The target is a YfhD family protein from Bacillales.

Target sequence: MAKQNQPNQFDRAKFVSKEEMIENTEENIREAEVSMEFAFPEELENLKDKNERRKHAIQRMKDEPLT

Starting minibinder sequence: SFVAFLRTLSPEERRFLMGLAERAAEKLGVPPSATRIMRRALLGEGSDARLFYRELSKYPKLRRIVVKHGRPGVAAMRAAAAQ

Backbone model:
């Protein structure tokens, strides 16, 4: 009885490139910017903080050399 | 569930939620034909919460925004009305 039903996890990593991670993060930023239009003050500050962290993460990904 | 929440809304609360959805849809580039279907479902005679949510669910970013801000917005309206 074999439980070997998954390919190695390296194959799944091939589906998410750095460019895709950046694009996904940019999409999250845009969604949060729209969300800010409707947020009460506490949630607005949370959204701003999250977007600042997202922008820094994108910059770090862009600054890292490809391997 | 959010559909159950939608069924609890007063006419004024439904108008608030639809306004939220329309403003968010405009910023997200959702087609006006889609928001017209949503508006008819939520504000039309015999309000159809399931139809509204089904159409909304075709637009994941819009759905997330409406779900996230809908309950707090309605709660604020209800709190103000209780004064």
């Amino acid at each position: 009885m074999a439980k070997q039903n998954q390919p190695n996890q390296f194959d799944r990593a091939k589906f998410v490139s750095k460019e895709e991670m950046i694009e996904n993060t940019e999409e999250n930023i845009r969604e949060a910017e729209v969300s800010m239009e409707f947020a009460f003050p506490e949630e607005l500050e949370n959204l701003k903080d999250k977007n600042e962290r997202r922008k820094h993460a994108i910059q770090r990904m862009k600054d890292e050399p490809l391997t | 569930s959010f559909v159950a929440f939608l069924r609890t809304l007063s006419p004024e609360e439904r108008r608030f939620l639809m306004g939220l959805a329309e403003r968010a849809a405009e910023k997200l580039g959702v087609p006006p034909s889609a928001t017209r279907i949503m508006r008819r479902a939520l504000l039309g005679e015999g309000s159809d919460a399931r139809l509204f949510y089904r159409e909304l669910s075709k637009y994941p970013k819009l759905r997330r925004i409406v779900v996230k801000h809908g309950r707090p917005g309605v709660a604020a309206m209800r709190a103000a009305a209780a004064q």

All structures and binding outcomes here are computed predictions, not experimental measurements.

## Candidate 1

The binder receives A24M and K61N. Its Ala24 rests against target Phe38, while its Lys61 contacts target Glu27 and Glu31, near the similarly charged Arg30. The predicted effect is to reduce binding greatly relative to the starting design. No reliable complex emerges, and the two mutations' effects cannot be separated.

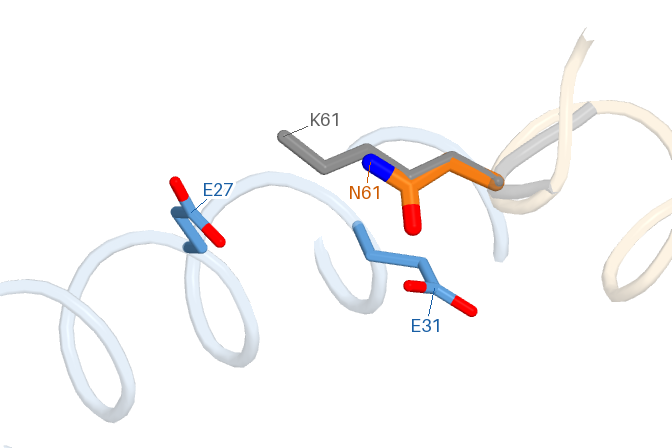
K61N overlaid on the earlier pose, with the old side chain gray, the new one orange and target Glu27 and Glu31 blue. The close-ups each come from a single predicted structure, whose polar contacts are dashed; the text goes by what most predictions agree on, which may be fewer bonds.

## Candidate 2

L20F, A24V, K61Q and K68R alter the starting design. Binder Leu20 and Ala24 touch target Phe38, binder Lys61 meets target Glu27 and Glu31, and binder Lys68 forms a salt bridge with target Glu43. Following these mutations, the target is predicted to be bound less well. The binder's placement is uncertain, so contacts offer no explanation.

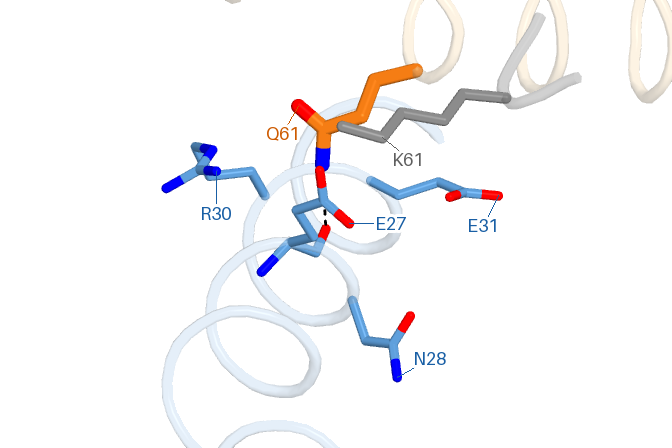
K61Q with target Glu27, Asn28, Arg30 and Glu31.

## Candidate 3

K61R alone replaces the binder lysine beside target Glu27 and Glu31. Given this mutation, the model expects greatly improved binding, and the candidate becomes the best design so far. Binder Arg61 forms salt bridges with both glutamates and a hydrogen bond with target Asn28, while binder Lys27 gains a backbone hydrogen bond with target Arg30. Arginine's broad guanidinium group probably reaches polar partners that lysine's single amine misses.

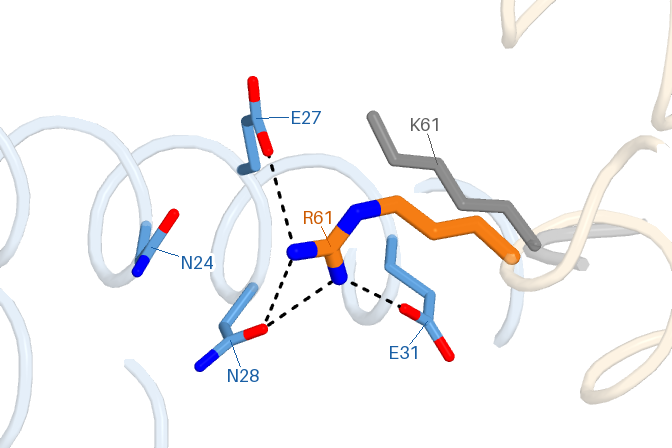
K61R with target Asn24, Glu27, Asn28 and Glu31.

## Candidate 4

This candidate adds L20A, R23K, R64Q and K68V. Binder Leu20 and Arg23 lie against target Phe38, and binder Arg64 and Lys68 pair with target Glu31 and Glu43, respectively. The mutations sharply reduce predicted binding relative to the best design so far. No dependable structure results, but less cover for the aromatic ring and the removal of two positive charges may contribute.

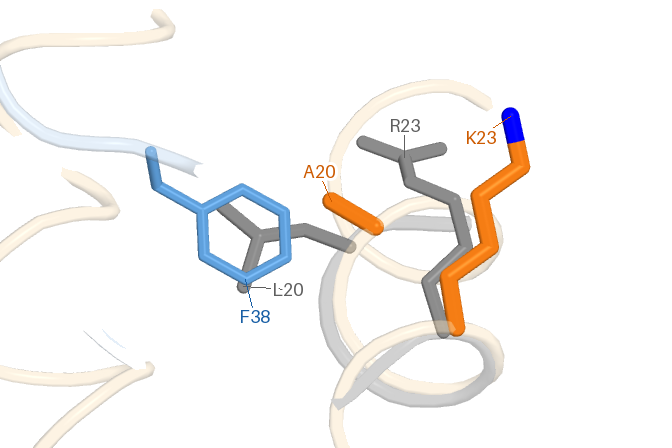
L20A and R23K overlaid on the earlier pose, with target Phe38.

## Candidate 5

A24L changes the binder alanine against target Phe38, and R64P replaces the arginine paired with target Glu31. The target is then predicted to be bound far worse than by the best design so far. The binding geometry is unresolved. Leucine may crowd the ring, while proline cannot form the salt bridge and may distort binder helix 5.

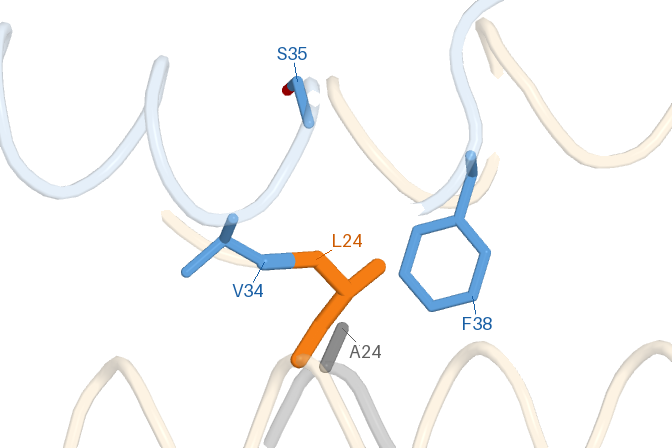
A24L with target Val34, Ser35 and Phe38.

## Candidate 6

K27R and K68R exchange two binder lysines for arginine. The first touches target Val34, pairs with target Glu37 and has a backbone hydrogen bond with target Arg30; the second pairs with target Glu43. The model expects improved binding, and both mutations are carried forward.

Binder Arg27 retains the contacts with target Val34 and Glu37, and binder Arg23 gains a salt bridge to that same glutamate. Binder Arg68 only grazes target Ser35 and Glu43. The benefit may therefore arise around target Glu37, although neither mutation is tested alone.

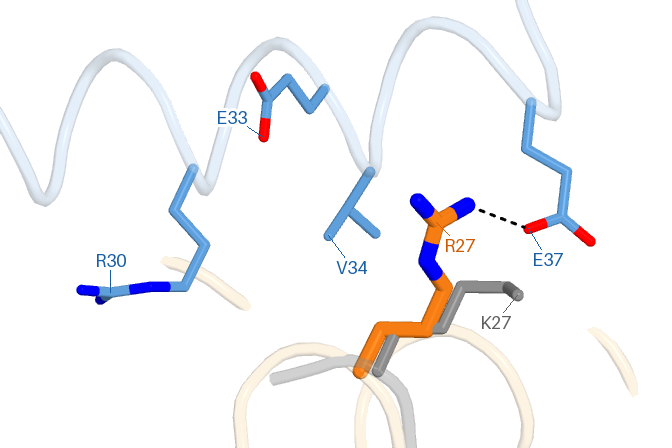
K27R with target Arg30, Glu33, Val34 and Glu37.

## Candidate 7

L20F substitutes an aromatic ring for the binder leucine touching target Phe38. Its effect is to lower predicted binding greatly relative to the best design so far. Binder Phe20 still meets target Phe38, but binder Ile65 no longer does. The larger, more rigid side chain probably disturbs the packing that binder helices 2 and 5 share around this residue.

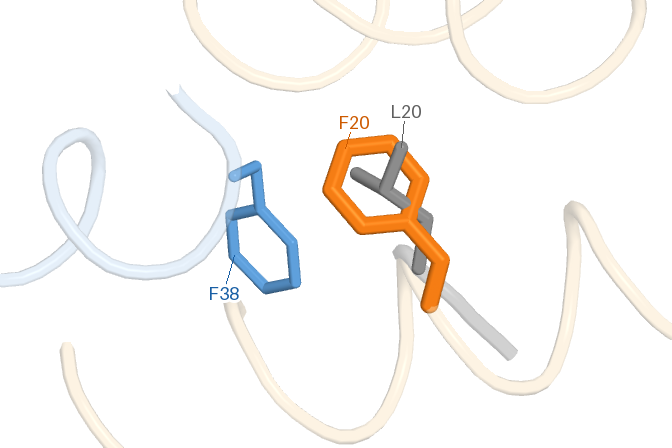
L20F with target Phe38.

## Candidate 8

R27W and R61Y replace two binder arginines. The first contacts target Val34 and Glu37; the second pairs with target Glu27 and Glu31 and hydrogen-bonds to target Asn24 and Asn28. Following these mutations, predicted binding falls far below that of the best design so far. The complex is not reliably placed, but bulky neutral rings may suit these acidic sites poorly.

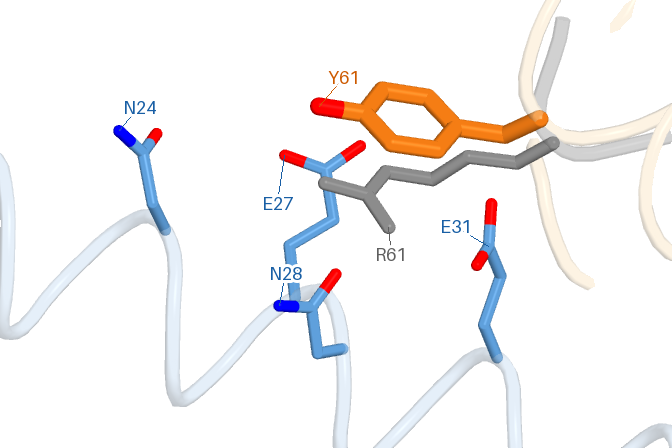
R61Y with target Asn24, Glu27, Asn28 and Glu31.

## Candidate 9

A24K and R64H alter the binder alanine beside target Phe38 and the arginine paired with target Glu31. Given both, the model expects greatly diminished binding. It settles on no clear arrangement. A long, charged lysine may not fit the alanine's space, and the shorter, mostly neutral histidine is unlikely to preserve the salt bridge.

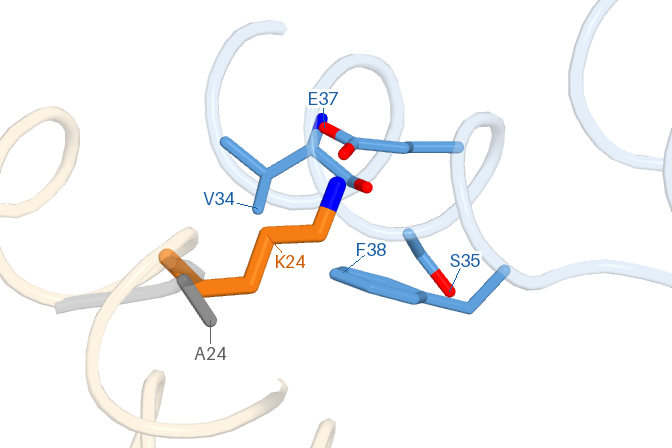
A24K overlaid on the earlier pose, with target Val34, Ser35, Glu37 and Phe38.

## Candidate 10

A24M, now on its own, lengthens the binder side chain that rests against target Phe38. It cuts predicted binding severely relative to the best design so far, leaving no trustworthy complex. Because methionine is nonpolar and favors helices, size is the likely problem. Crowding would also fit the candidates carrying valine, leucine or lysine here, though each has other mutations.

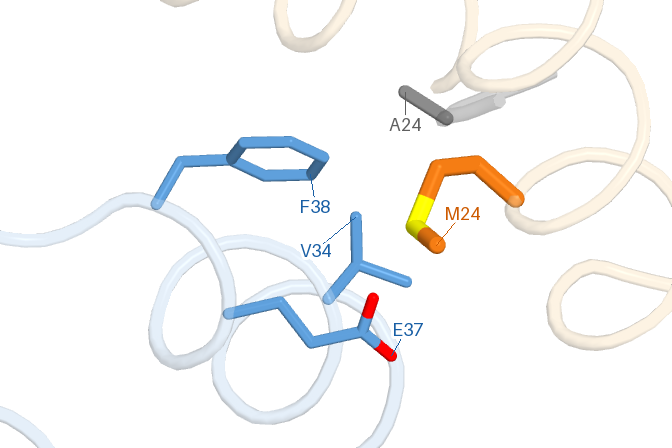
A24M with target Val34, Glu37 and Phe38.

## Candidate 11

R23N replaces a binder arginine that both pairs with target Glu37 and lies against target Phe38. Following this mutation, the target is expected to be bound far less well than by the best design so far. Binder Asn23 loses the salt bridge and scarcely reaches the ring. Arginine probably serves twice here, offering charge at its tip and packing along its stem.

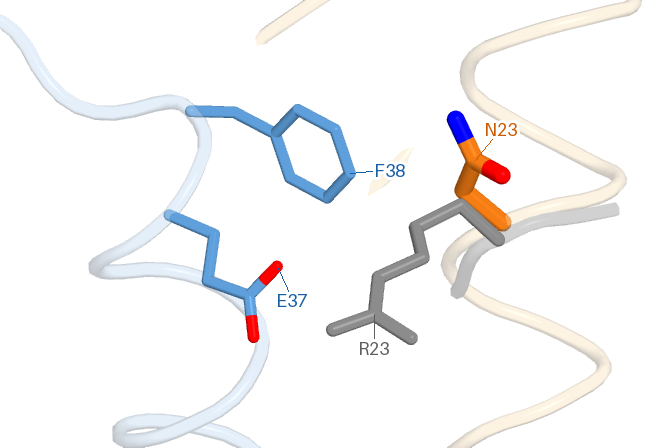
R23N with target Glu37 and Phe38.

## Candidate 12

H69R changes the binder histidine that hydrogen-bonds to target Ser35 and touches target Phe38 and Ala39. The model expects much weaker binding than for the best design so far. Yet binder Arg69 keeps those interactions and adds a salt bridge with target Glu43. The contacts do not explain the loss.

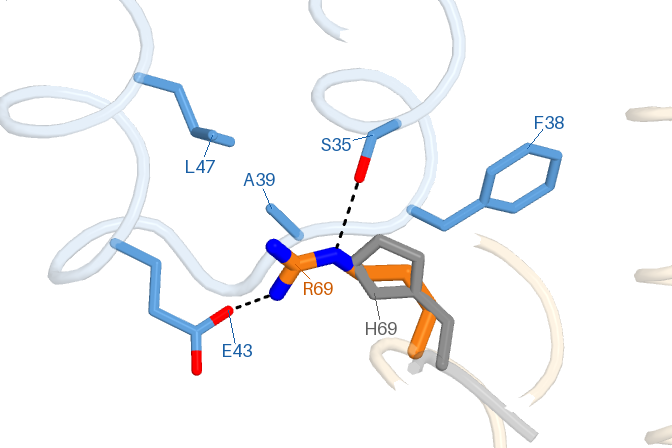
H69R with target Ser35, Phe38, Ala39, Glu43 and Leu47.

## Candidate 13

L20K, A24E, R68K and P72V are combined. Binder Leu20 and Ala24 contact target Phe38, binder Arg68 brushes target Ser35 and Glu43, and binder Pro72 meets target Phe40. The combination greatly reduces predicted binding relative to the best design so far. Without a dependable complex the cause is uncertain, but charged groups plausibly disrupt the nonpolar surface around target Phe38.

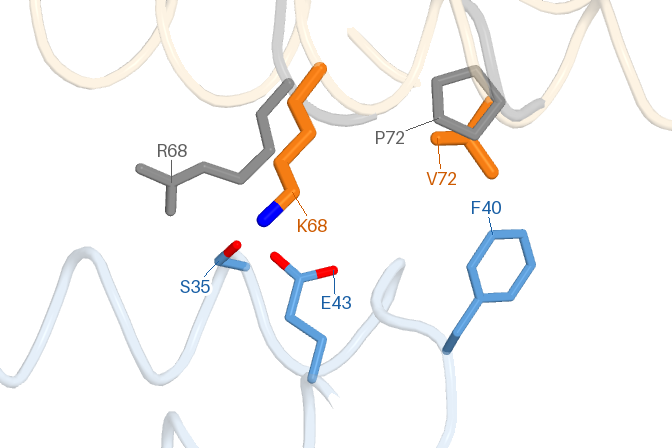
R68K and P72V overlaid on the earlier pose, with target Ser35, Phe40 and Glu43.

## Candidate 14

R61H replaces the binder arginine engaging target Asn24, Glu27, Asn28 and Glu31. Afterward, the target is predicted to be bound about as well as by the best design so far, which keeps its arginine. Binder His61 touches both glutamates and hydrogen-bonds to target Glu31, against which binder Arg64 now also packs. A well-placed hydrogen bond may thus matter more here than positive charge.

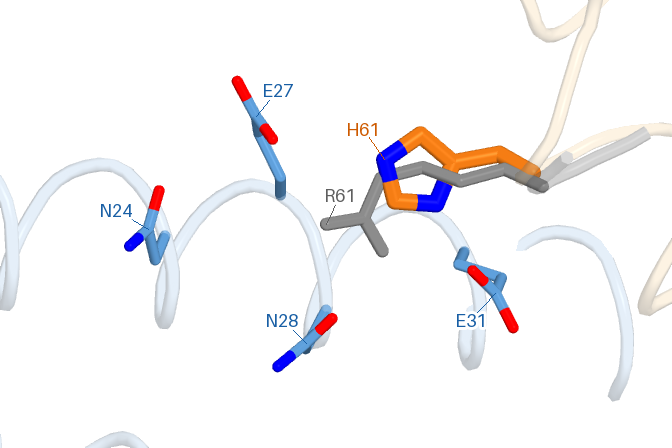
R61H with target Asn24, Glu27, Asn28 and Glu31.

## Candidate 15

The mutations are L28F, R64Y, I65P and P72K. Binder Leu28 touches target Val34, binder Arg64 pairs with target Glu31, binder Ile65 spans target Glu31, Val34 and Phe38, and binder Pro72 meets target Phe40. The model expects binding far below that of the best design so far. No clear placement results. Proline may disrupt binder helix 5, but any of the mutations could contribute.

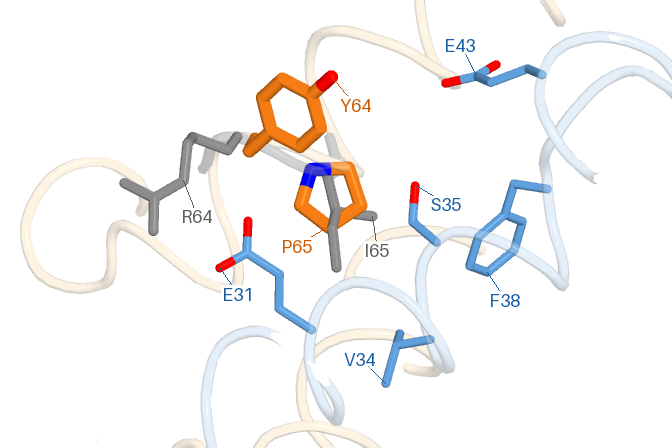
I65P and R64Y overlaid on the earlier pose, with target Glu31, Val34, Ser35, Phe38 and Glu43.

## Candidate 16

L20D, R27L, R61Y and R64S replace the binder leucine against target Phe38 and three arginines that together pair with target Glu27, Glu31 and Glu37. Their predicted effect is a large drop in binding from the best design so far. The geometry is uncertain, but removing positive charges and adding a negative one probably suits this acidic surface poorly.

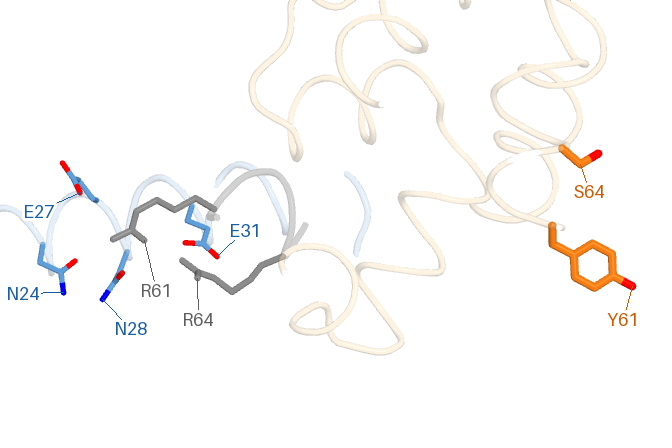
R61Y and R64S overlaid on the earlier pose, with target Asn24, Glu27, Asn28 and Glu31.

## Candidate 17

R23K, R27W, R64N and H69N come together. Binder Arg23 and Arg27 pair with target Glu37, binder Arg64 pairs with target Glu31, and binder His69 hydrogen-bonds to target Ser35. Following these mutations, the target is predicted to be bound far worse than by the best design so far. No reliable interface forms, possibly because several polar interactions are disturbed at once.

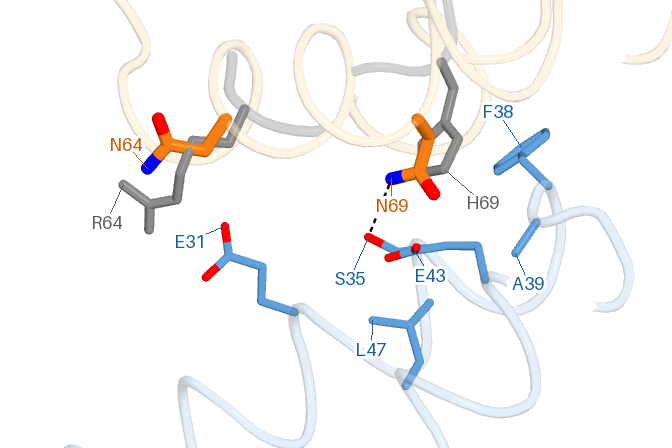
H69N and R64N with target Glu31, Ser35, Phe38, Ala39, Glu43 and Leu47.

## Candidate 18

This candidate carries L6A, L20I, A25G and R68K. Binder Leu6 and Ala25 make no lasting target contact, binder Leu20 touches target Phe38, and binder Arg68 grazes target Ser35 and Glu43. Given these mutations, the model expects improved binding, and all four are carried forward.

Binder Ile20 remains against target Phe38, and binder Lys68 restores the salt bridge with target Glu43, despite lying near the positive target Lys50. Binder Ala6 and Gly25 have no steady target partner. The restored bridge or the reshaped packing may help, but no mutation can be credited individually.

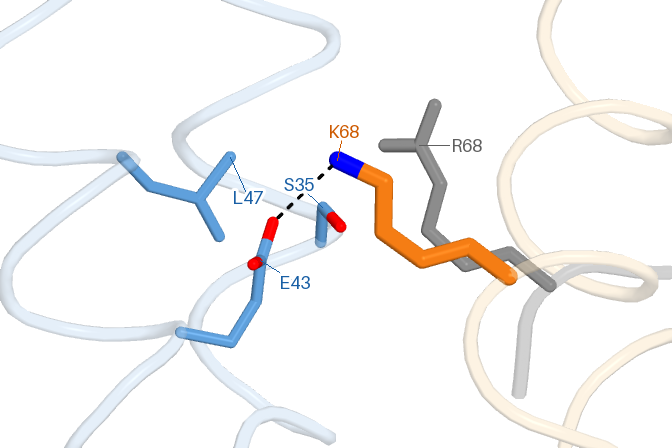
R68K with target Ser35, Glu43 and Leu47.

## Candidate 19

R27I, I65A, K68I and A76T are introduced. Binder Arg27 contacts target Val34 and Glu37, and binder Ile65 touches target Glu31, Val34, Ser35 and Phe38. Binder Lys68 pairs with target Glu43, and binder Ala76 meets target Phe40. Together the mutations greatly reduce predicted binding and are not kept.

Binder Ile27 touches target Arg30, Val34 and Glu37 without a salt bridge, binder Ala65 only brushes target Val34, and binder Ile68 and Thr76 lose steady contact. Binder Ala24 shifts from target Phe38 to Val34, and binder His69 loses its hydrogen bonds to target Ser35. The new packing apparently cannot offset these losses.

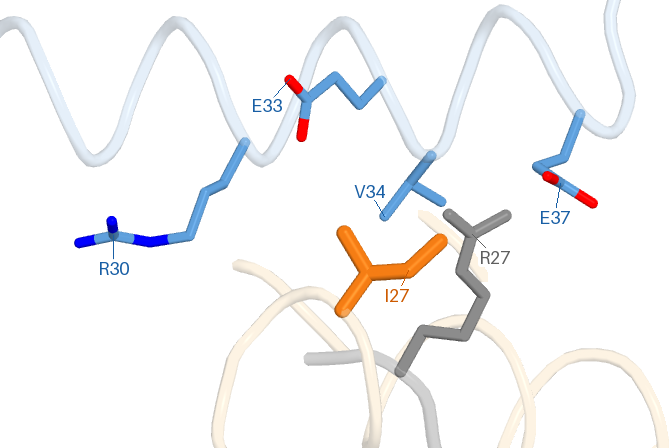
R27I with target Arg30, Glu33, Val34 and Glu37.

## Final design

Candidate 18 is the overall best, differing from the start by L6A, L20I, A25G, K27R and K61R. Its predicted binding is far better than the starting design's, and its interface is modelled with confidence.

Final sequence: SFVAFARTLSPEERRFLMGIAERAGERLGVPPSATRIMRRALLGEGSDARLFYRELSKYPRLRRIVVKHGRPGVAAMRAAAAQ

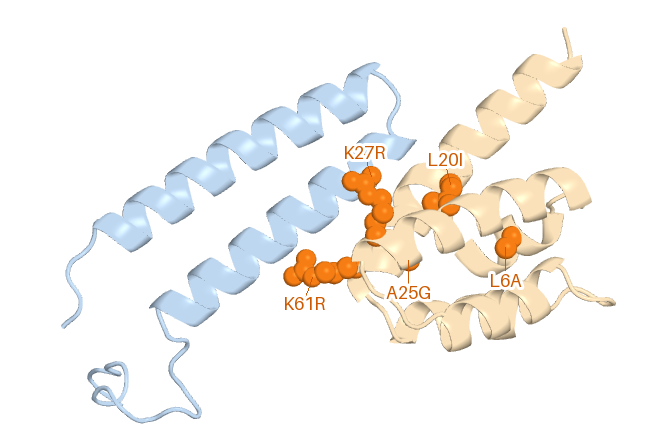
The final complex, with the target pale blue, the binder pale orange and side chains that differ from the start as orange spheres.

The predictions favor a closely fitted nonpolar center, with binder Ile20, Ala24, Leu28 and Ile65 covering target Phe38 and Val34. Binder position 20 suits leucine or isoleucine, and position 24 should stay as small as alanine. Binder His69 hydrogen-bonds to target Ser35, while the compact binder Pro72 and Ala76 meet Phe40 in the target's loop.

Around this center, the predictions favor long, positive side chains: binder Arg23 and Arg27 for target Glu37, binder Arg64 for target Glu31, and probably binder Lys68 for target Glu43. At binder position 61, facing target Glu27 and Glu31, arginine is strongly preferred to lysine, and histidine serves about as well as arginine.

Single mutations argue against methionine at binder position 24, phenylalanine at 20, asparagine at 23 and arginine at 69, even though the last adds a salt bridge. Combined mutations suggest, less firmly, avoiding charges at binder positions 20 and 24, proline at 64 or 65, and the removal of several salt bridges at once.